The starting design is a nanobody that lays its CDR2 loop along a helix of the target, UPF0102 protein DRH89_03790 from Candidatus Cloacimonadota, while CDR3 reaches a neighboring loop.

Target: MINNIKRIGTEGEKKAKDFLISNNYKIIKTNFHSPYGEIDIIAQDGEILVFIEVKTRSSDLDSALNSISISKRKKISKTASYFLSKNDAFYDVFTRFDVIIILNSRTHTSLKHIKEAFVPTF

Starting nanobody: DVQLQASGGGSVQAGGSLRLSCVASQNIFANSNVGWYRQVPGSQRERVALIIYIFPNYAGSVEGRFTISRDNAKNSIYLQMNNLKPEDSAVYYCRAKGRGDYWGQGTQVTVSS

Numbering is sequential along each chain, with no antibody scheme. Binder residues 52 to 55 cluster around target Ser81 and Leu84. Nearby, binder Arg47 pairs with target Asp88, and binder Arg95 and Lys97 with target Asp92. All structures and verdicts on binding are computed, not measured. Each candidate mutates the baseline, the best binder so far.

The first candidate is Y53D+N57S. Binder Tyr53 nestles among target Ser81, Leu84, Pro120 and Phe122 and hydrogen-bonds to Thr95, while binder Asn57 bonds to the target's Ser85 backbone. The predicted effect on binding is highly detrimental. No reliable pose emerges, plausibly because aspartate puts a charge in a greasy pocket.

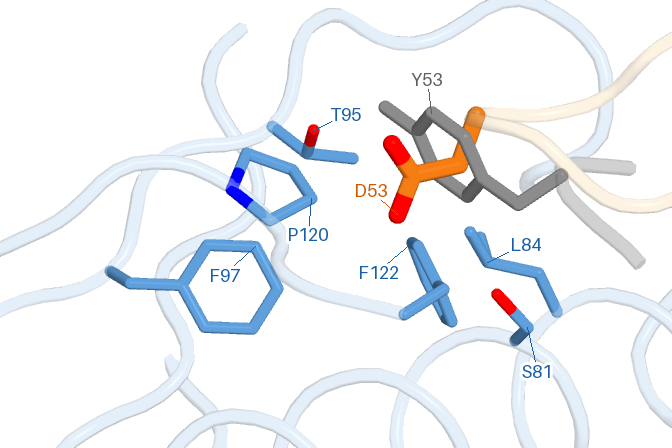
Y53D near target Leu84 and Phe122, with the old side chain gray, the new one orange and target residues blue. These views use one predicted model apiece and draw its polar contacts as dashes; the text goes by what most predictions agree on, which may be fewer bonds.

In L50F+I54L, binder Leu50 starts against target Tyr91, and binder Ile54 against target Lys78 and Phe122. The variant is predicted to bind less strongly than the baseline. Leucine preserves the contacts at 54, but the new phenylalanine finds no lasting partner, so its ring may fit poorly.

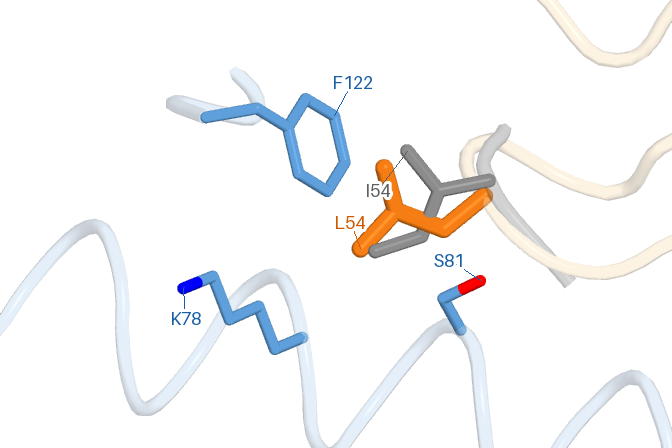
I54L beside target Lys78, Ser81 and Phe122.

N33R+F55W changes binder Asn33, a CDR1 residue grazing target Val93, and binder Phe55, which rests on target Tyr36, Lys78, Ser81 and Tyr82. This leaves the modelled hold looser. The arginine gains bonds to the target backbone, but the tryptophan loses target Lys78 and Tyr82, perhaps through excess bulk.

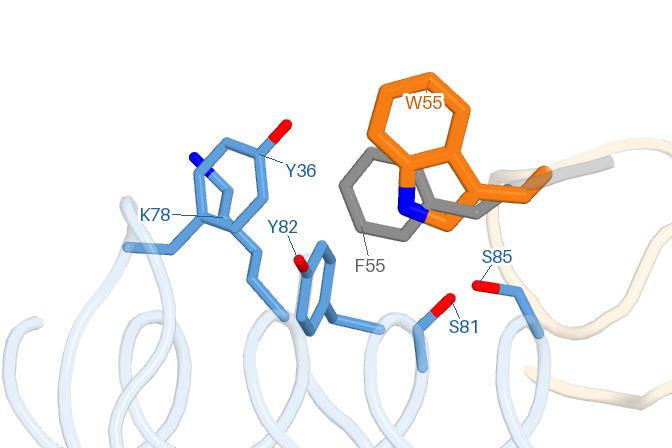
F55W among target Tyr36, Lys78, Ser81, Tyr82 and Ser85.

P56E+N57T alters binder Pro56, which skims target Ser85, and binder Asn57, which bonds to that serine's backbone. Predicted affinity stands far below the baseline's. With no dependable pose the cause is uncertain, though losing proline could relax the loop.

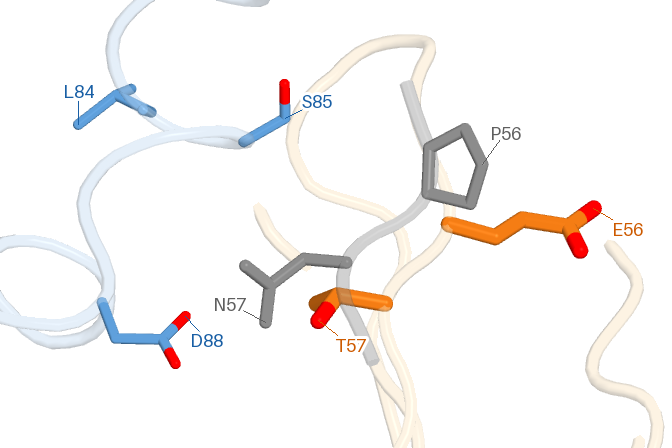
P56E and N57T near target Leu84, Ser85 and Asp88.

K97R+G98N falls in CDR3, where Lys97 pairs with target Asp92 and leans on target Phe94, a ring that binder Gly98 only brushes. With these mutations, the binder is expected to grip better, and this becomes the baseline. The arginine keeps the salt bridge and bonds to the target's Val93 backbone, while binder Asn98 makes no steady contact. Arginine's broader hydrogen-bonding head may help, though neither mutation is tested alone.

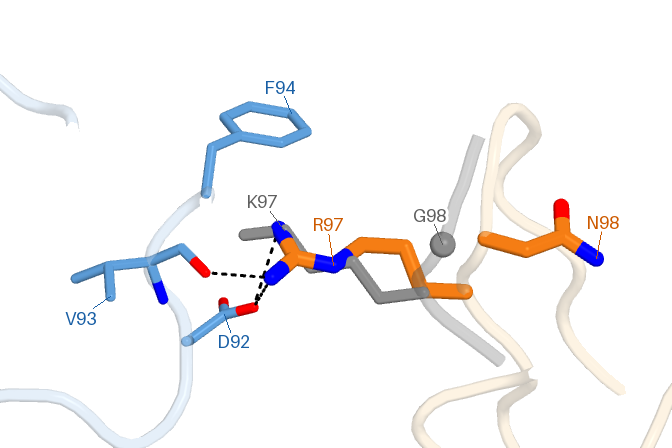
K97R and G98N beside target Asp92, Val93 and Phe94.

L50V+I52L+Y53F changes binder Leu50 and Ile52, both on target Tyr91, and binder Tyr53 in its pocket. Once these are made, the computed interaction is strengthened, and all three carry forward. Positions 50 and 52 keep their partners. The phenylalanine trades the hydrogen bond for packing against target Thr95 and Phe97, suggesting that the pocket suits a wholly nonpolar ring.

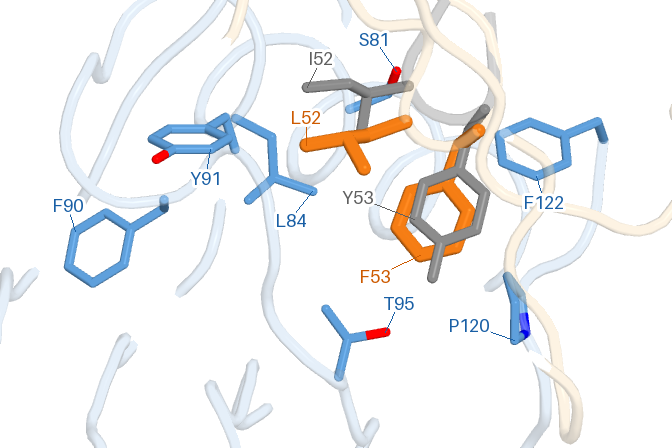
Y53F and I52L among target Leu84, Tyr91, Thr95 and Phe122.

P56T+R97N replaces the binder's proline near target Ser85 and its arginine on target Asp92 and Phe94. The computed effect is strongly unfavorable. The asparagine bonds to the target backbone but cannot form a salt bridge, which may account for part of the drop.

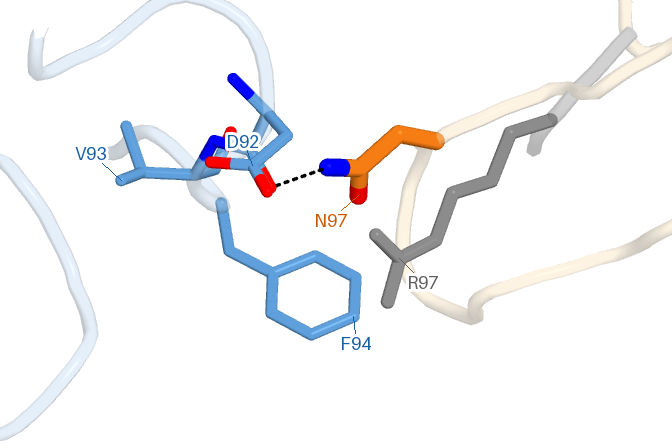
R97N beside target Asp92, Val93 and Phe94.

In L52D+P56N, binder Leu52 starts on target Leu84 and Tyr91, with binder Pro56 at the edge of target Ser85. This variant is predicted to bind far less strongly and has no convincing pose. Burying a carboxylate against hydrophobic side chains is a likely cost.

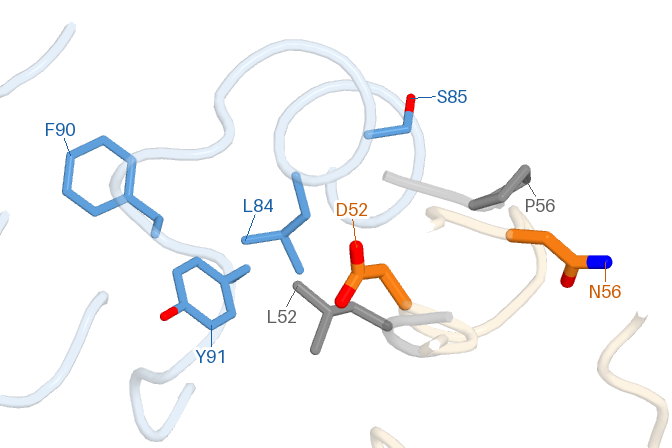
L52D and P56N near target Leu84, Ser85, Phe90 and Tyr91.

N57W+R97L changes binder Asn57, now bonded to the backbone of target Leu84 and Asn87, and the arginine paired with target Asp92. It leaves the predicted hold much looser. Both replacements pack against the target loop, but those polar links vanish and binder Arg47 switches from target Asp88 to Asp92. Greasy contact seems a poor substitute here.

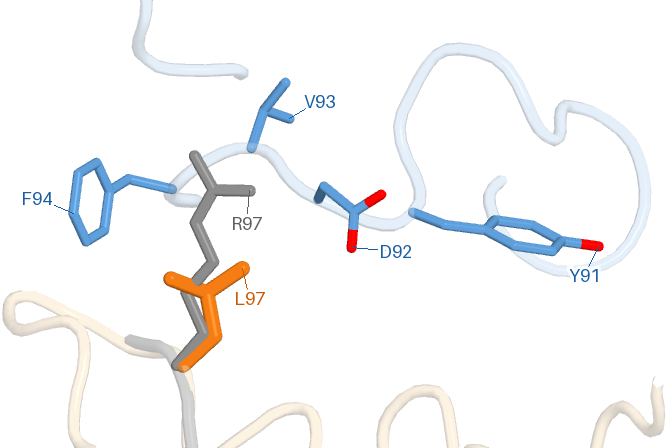
R97L near target Tyr91 to Phe94, with the old binder laid onto the new pose.

L52R+N98M replaces binder Leu52, on target Leu84 and Tyr91, and binder Asn98, which grazes target Phe94. Predicted affinity stands above the baseline's, so both are kept. The arginine retains the packing and bonds to the backbone of target Phe90, Tyr91 and Val93, while the methionine stays peripheral. Arginine's stem probably stands in for leucine as its tip reaches backbone carbonyls. Binder Asn33 also gains bonds to target Tyr91 and Asp92.

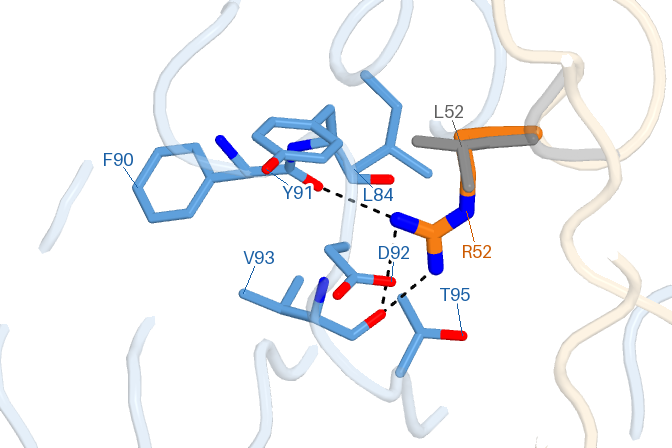
L52R among target Leu84, Phe90, Tyr91 and Val93.

V50L+M98G restores two starting residues, replacing binder Val50 on target Tyr91 and binder Met98 near target Phe94. The modelled grip is far worse. Leucine still touches target Tyr91, but binder Arg52 loses its packing there and its bond to target Phe90. Leucine may crowd the arginine, or glycine may loosen CDR3.

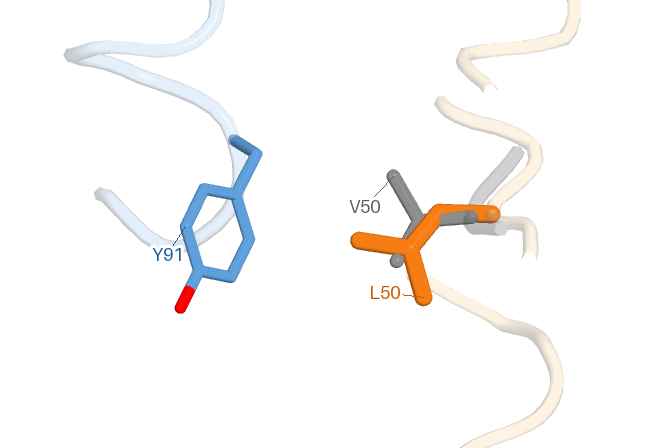
V50L against target Tyr91.

F53Y+R97A changes the binder's pocket phenylalanine and its arginine on target Asp92. The predicted interaction is undermined. Tyrosine regains the bond to target Thr95 but gives up target Phe97, and alanine has no stable contact. Either loss could contribute.

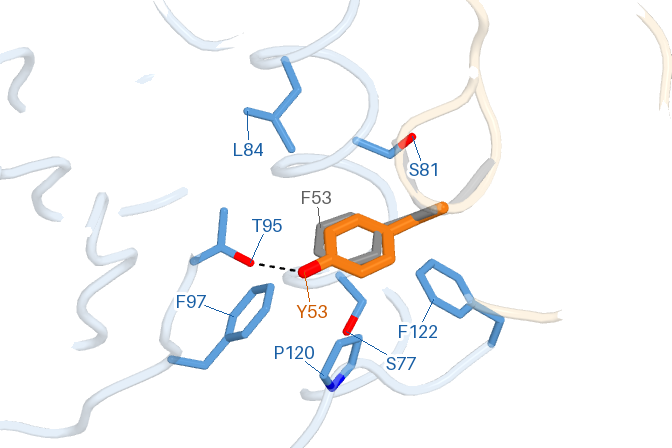
F53Y among target Leu84, Thr95, Phe97 and Phe122.

N33Y+R52Y+I54D alters binder Asn33 and Arg52, both bonded to the target's Tyr91 backbone, and binder Ile54, on target Lys78 and Phe122. The predicted effect is severely detrimental. The binder shifts, the aspartate holds nothing, and binder Phe53 leaves target Ser81 and Leu84. The new rings, both on that leucine, may displace it.

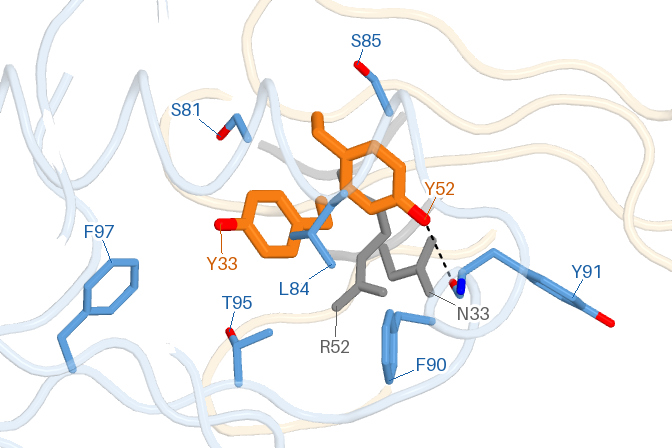
R52Y and N33Y near target Leu84, Tyr91 and Thr95.

R52Y+Y58K replaces the same backbone-bonding arginine and binder Tyr58, which scarcely meets target Asp88. The variant is expected to bind much less strongly. The new tyrosine packs on target Leu84, Ser85 and Tyr91 but makes no bonds to the loop backbone, a probable cost. The lysine finds no steady partner.

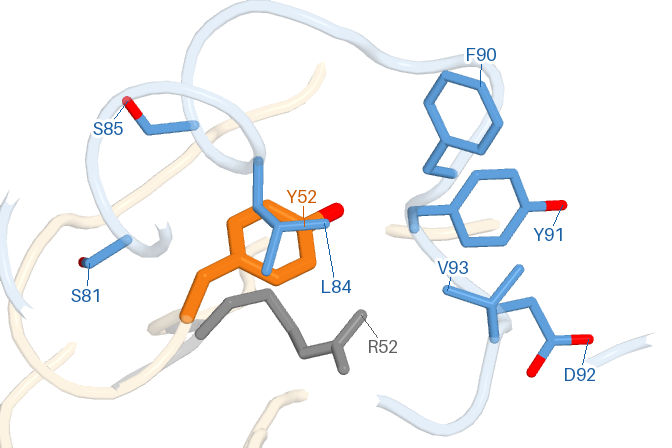
R52Y among target Leu84, Ser85, Phe90, Tyr91 and Val93.

In N57S+R97K, binder Asn57 starts out bonded to target Ser85 and Asp88, and binder Arg97 engages target Asp92 and Phe94. The pair leaves the computed hold far looser. Serine loses the hydrogen bonds and lysine keeps only the salt bridge, suggesting that reach and geometry matter beyond polarity or charge.

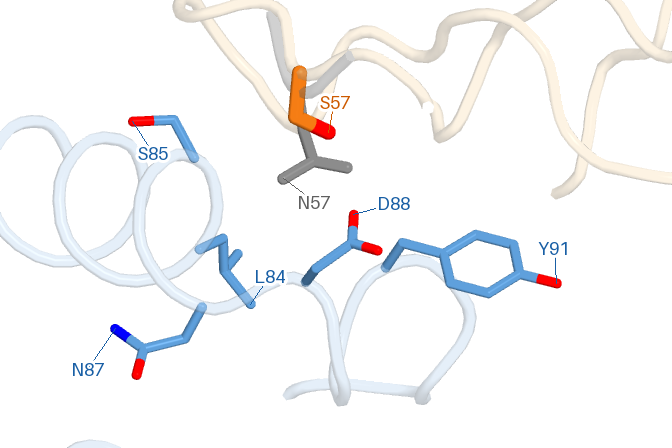
N57S near target Ser85, Asn87 and Asp88.

V50L+F53D+N57S changes the binder's valine on target Tyr91, its pocket ring, and its asparagine on target Ser85 and Asp88. Modelled affinity falls far below the baseline's. The aspartate touches only target Phe122 and the serine again makes no hydrogen bonds, so lost packing and bonding probably both count.

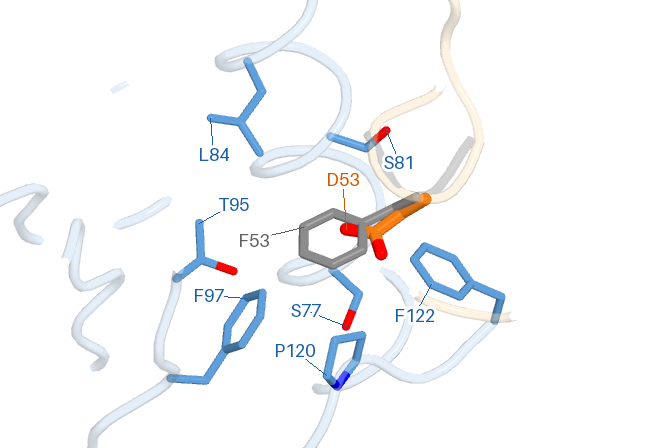
F53D among target Leu84, Phe97, Pro120 and Phe122.

F53S+I54L+Y58I replaces binder Phe53 and Ile54, which share target Phe122, and binder Tyr58, at the fringe of target Asp88. The predicted grip is much worse, with no trustworthy pose. Serine is probably too small and polar to fill the pocket.

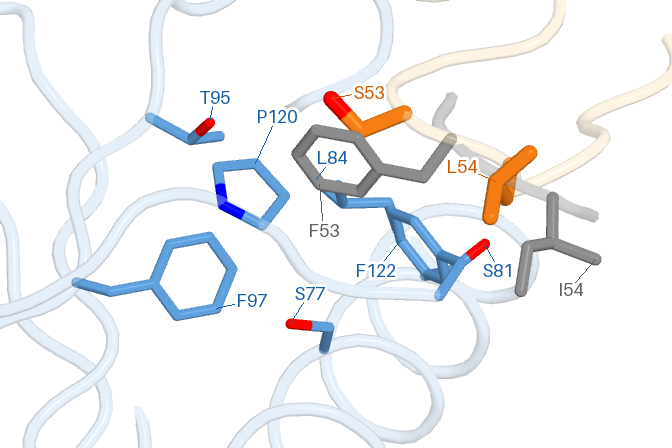
F53S and I54L near target Ser81, Leu84 and Phe122, with the variant laid onto the earlier design's pose.

P56D+R97L changes the binder's proline beside target Ser85 and its arginine on target Asp92 and Phe94. The computed interaction is badly undermined. Leucine packs without a salt bridge, and aspartate hardly reaches the target. The shift toward negative charge may be unwelcome near this acidic loop.

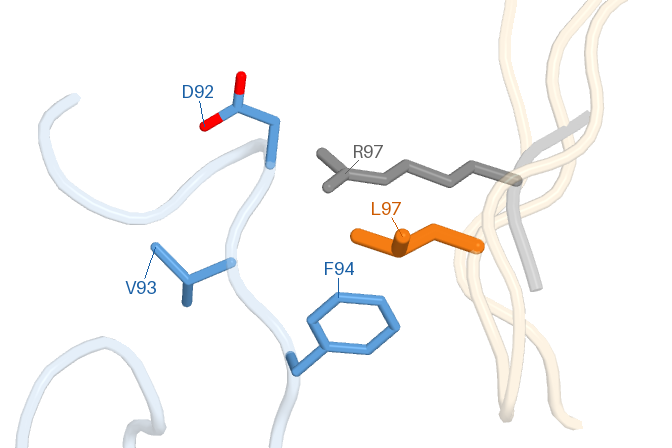
R97L beside target Asp92, Val93 and Phe94.

F53D+F55A replaces two binder rings, one in the pocket and one on target Tyr36, Lys78, Ser81 and Tyr82. The predicted effect is highly detrimental. No credible pose remains, presumably because so much hydrophobic surface is gone.

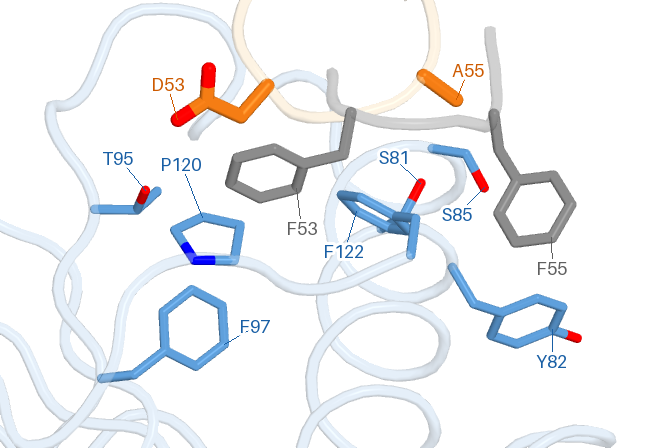
F53D and F55A near target Ser81, Tyr82, Phe97 and Phe122.

The best design overall carries L50V+I52R+Y53F+K97R+G98M. It has a confidently modelled interface and is predicted to bind far better than the start.

Final nanobody: DVQLQASGGGSVQAGGSLRLSCVASQNIFANSNVGWYRQVPGSQRERVAVIRFIFPNYAGSVEGRFTISRDNAKNSIYLQMNNLKPEDSAVYYCRARMRGDYWGQGTQVTVSS

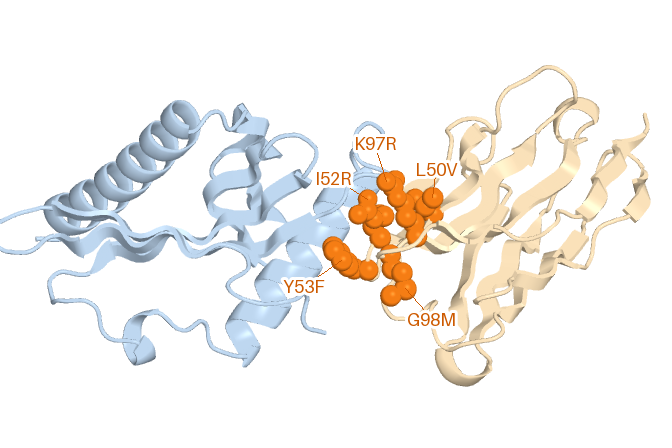
The final complex, with the target pale blue, the binder pale orange and side chains that differ from the start as orange spheres.

The predictions favor a hydrophobic CDR2 core: binder Phe53 in the pocket lined by target Leu84, Phe97, Pro120 and Phe122, with binder Ile54 and Phe55 along the helix and backbone bonds to target Ser81. Beside it, they favor polar side chains that reach the target's acidic loop. Binder Arg52 bonds to its backbone, binder Arg47 and Asn57 meet target Asp88, and binder Asn33, Arg95 and Arg97 meet target Asp92. Binder Val50 and Met98 are best kept, since reverting them together is costly.

Because mutations always come in groups, lessons about single positions are inferences. Still, the predictions argue against acidic residues at binder positions 52 to 54, tyrosine at 52, a small polar residue at 53, extra bulk at 50 or 55, replacing Pro56 or Asn57, and losing the positive charge at 97.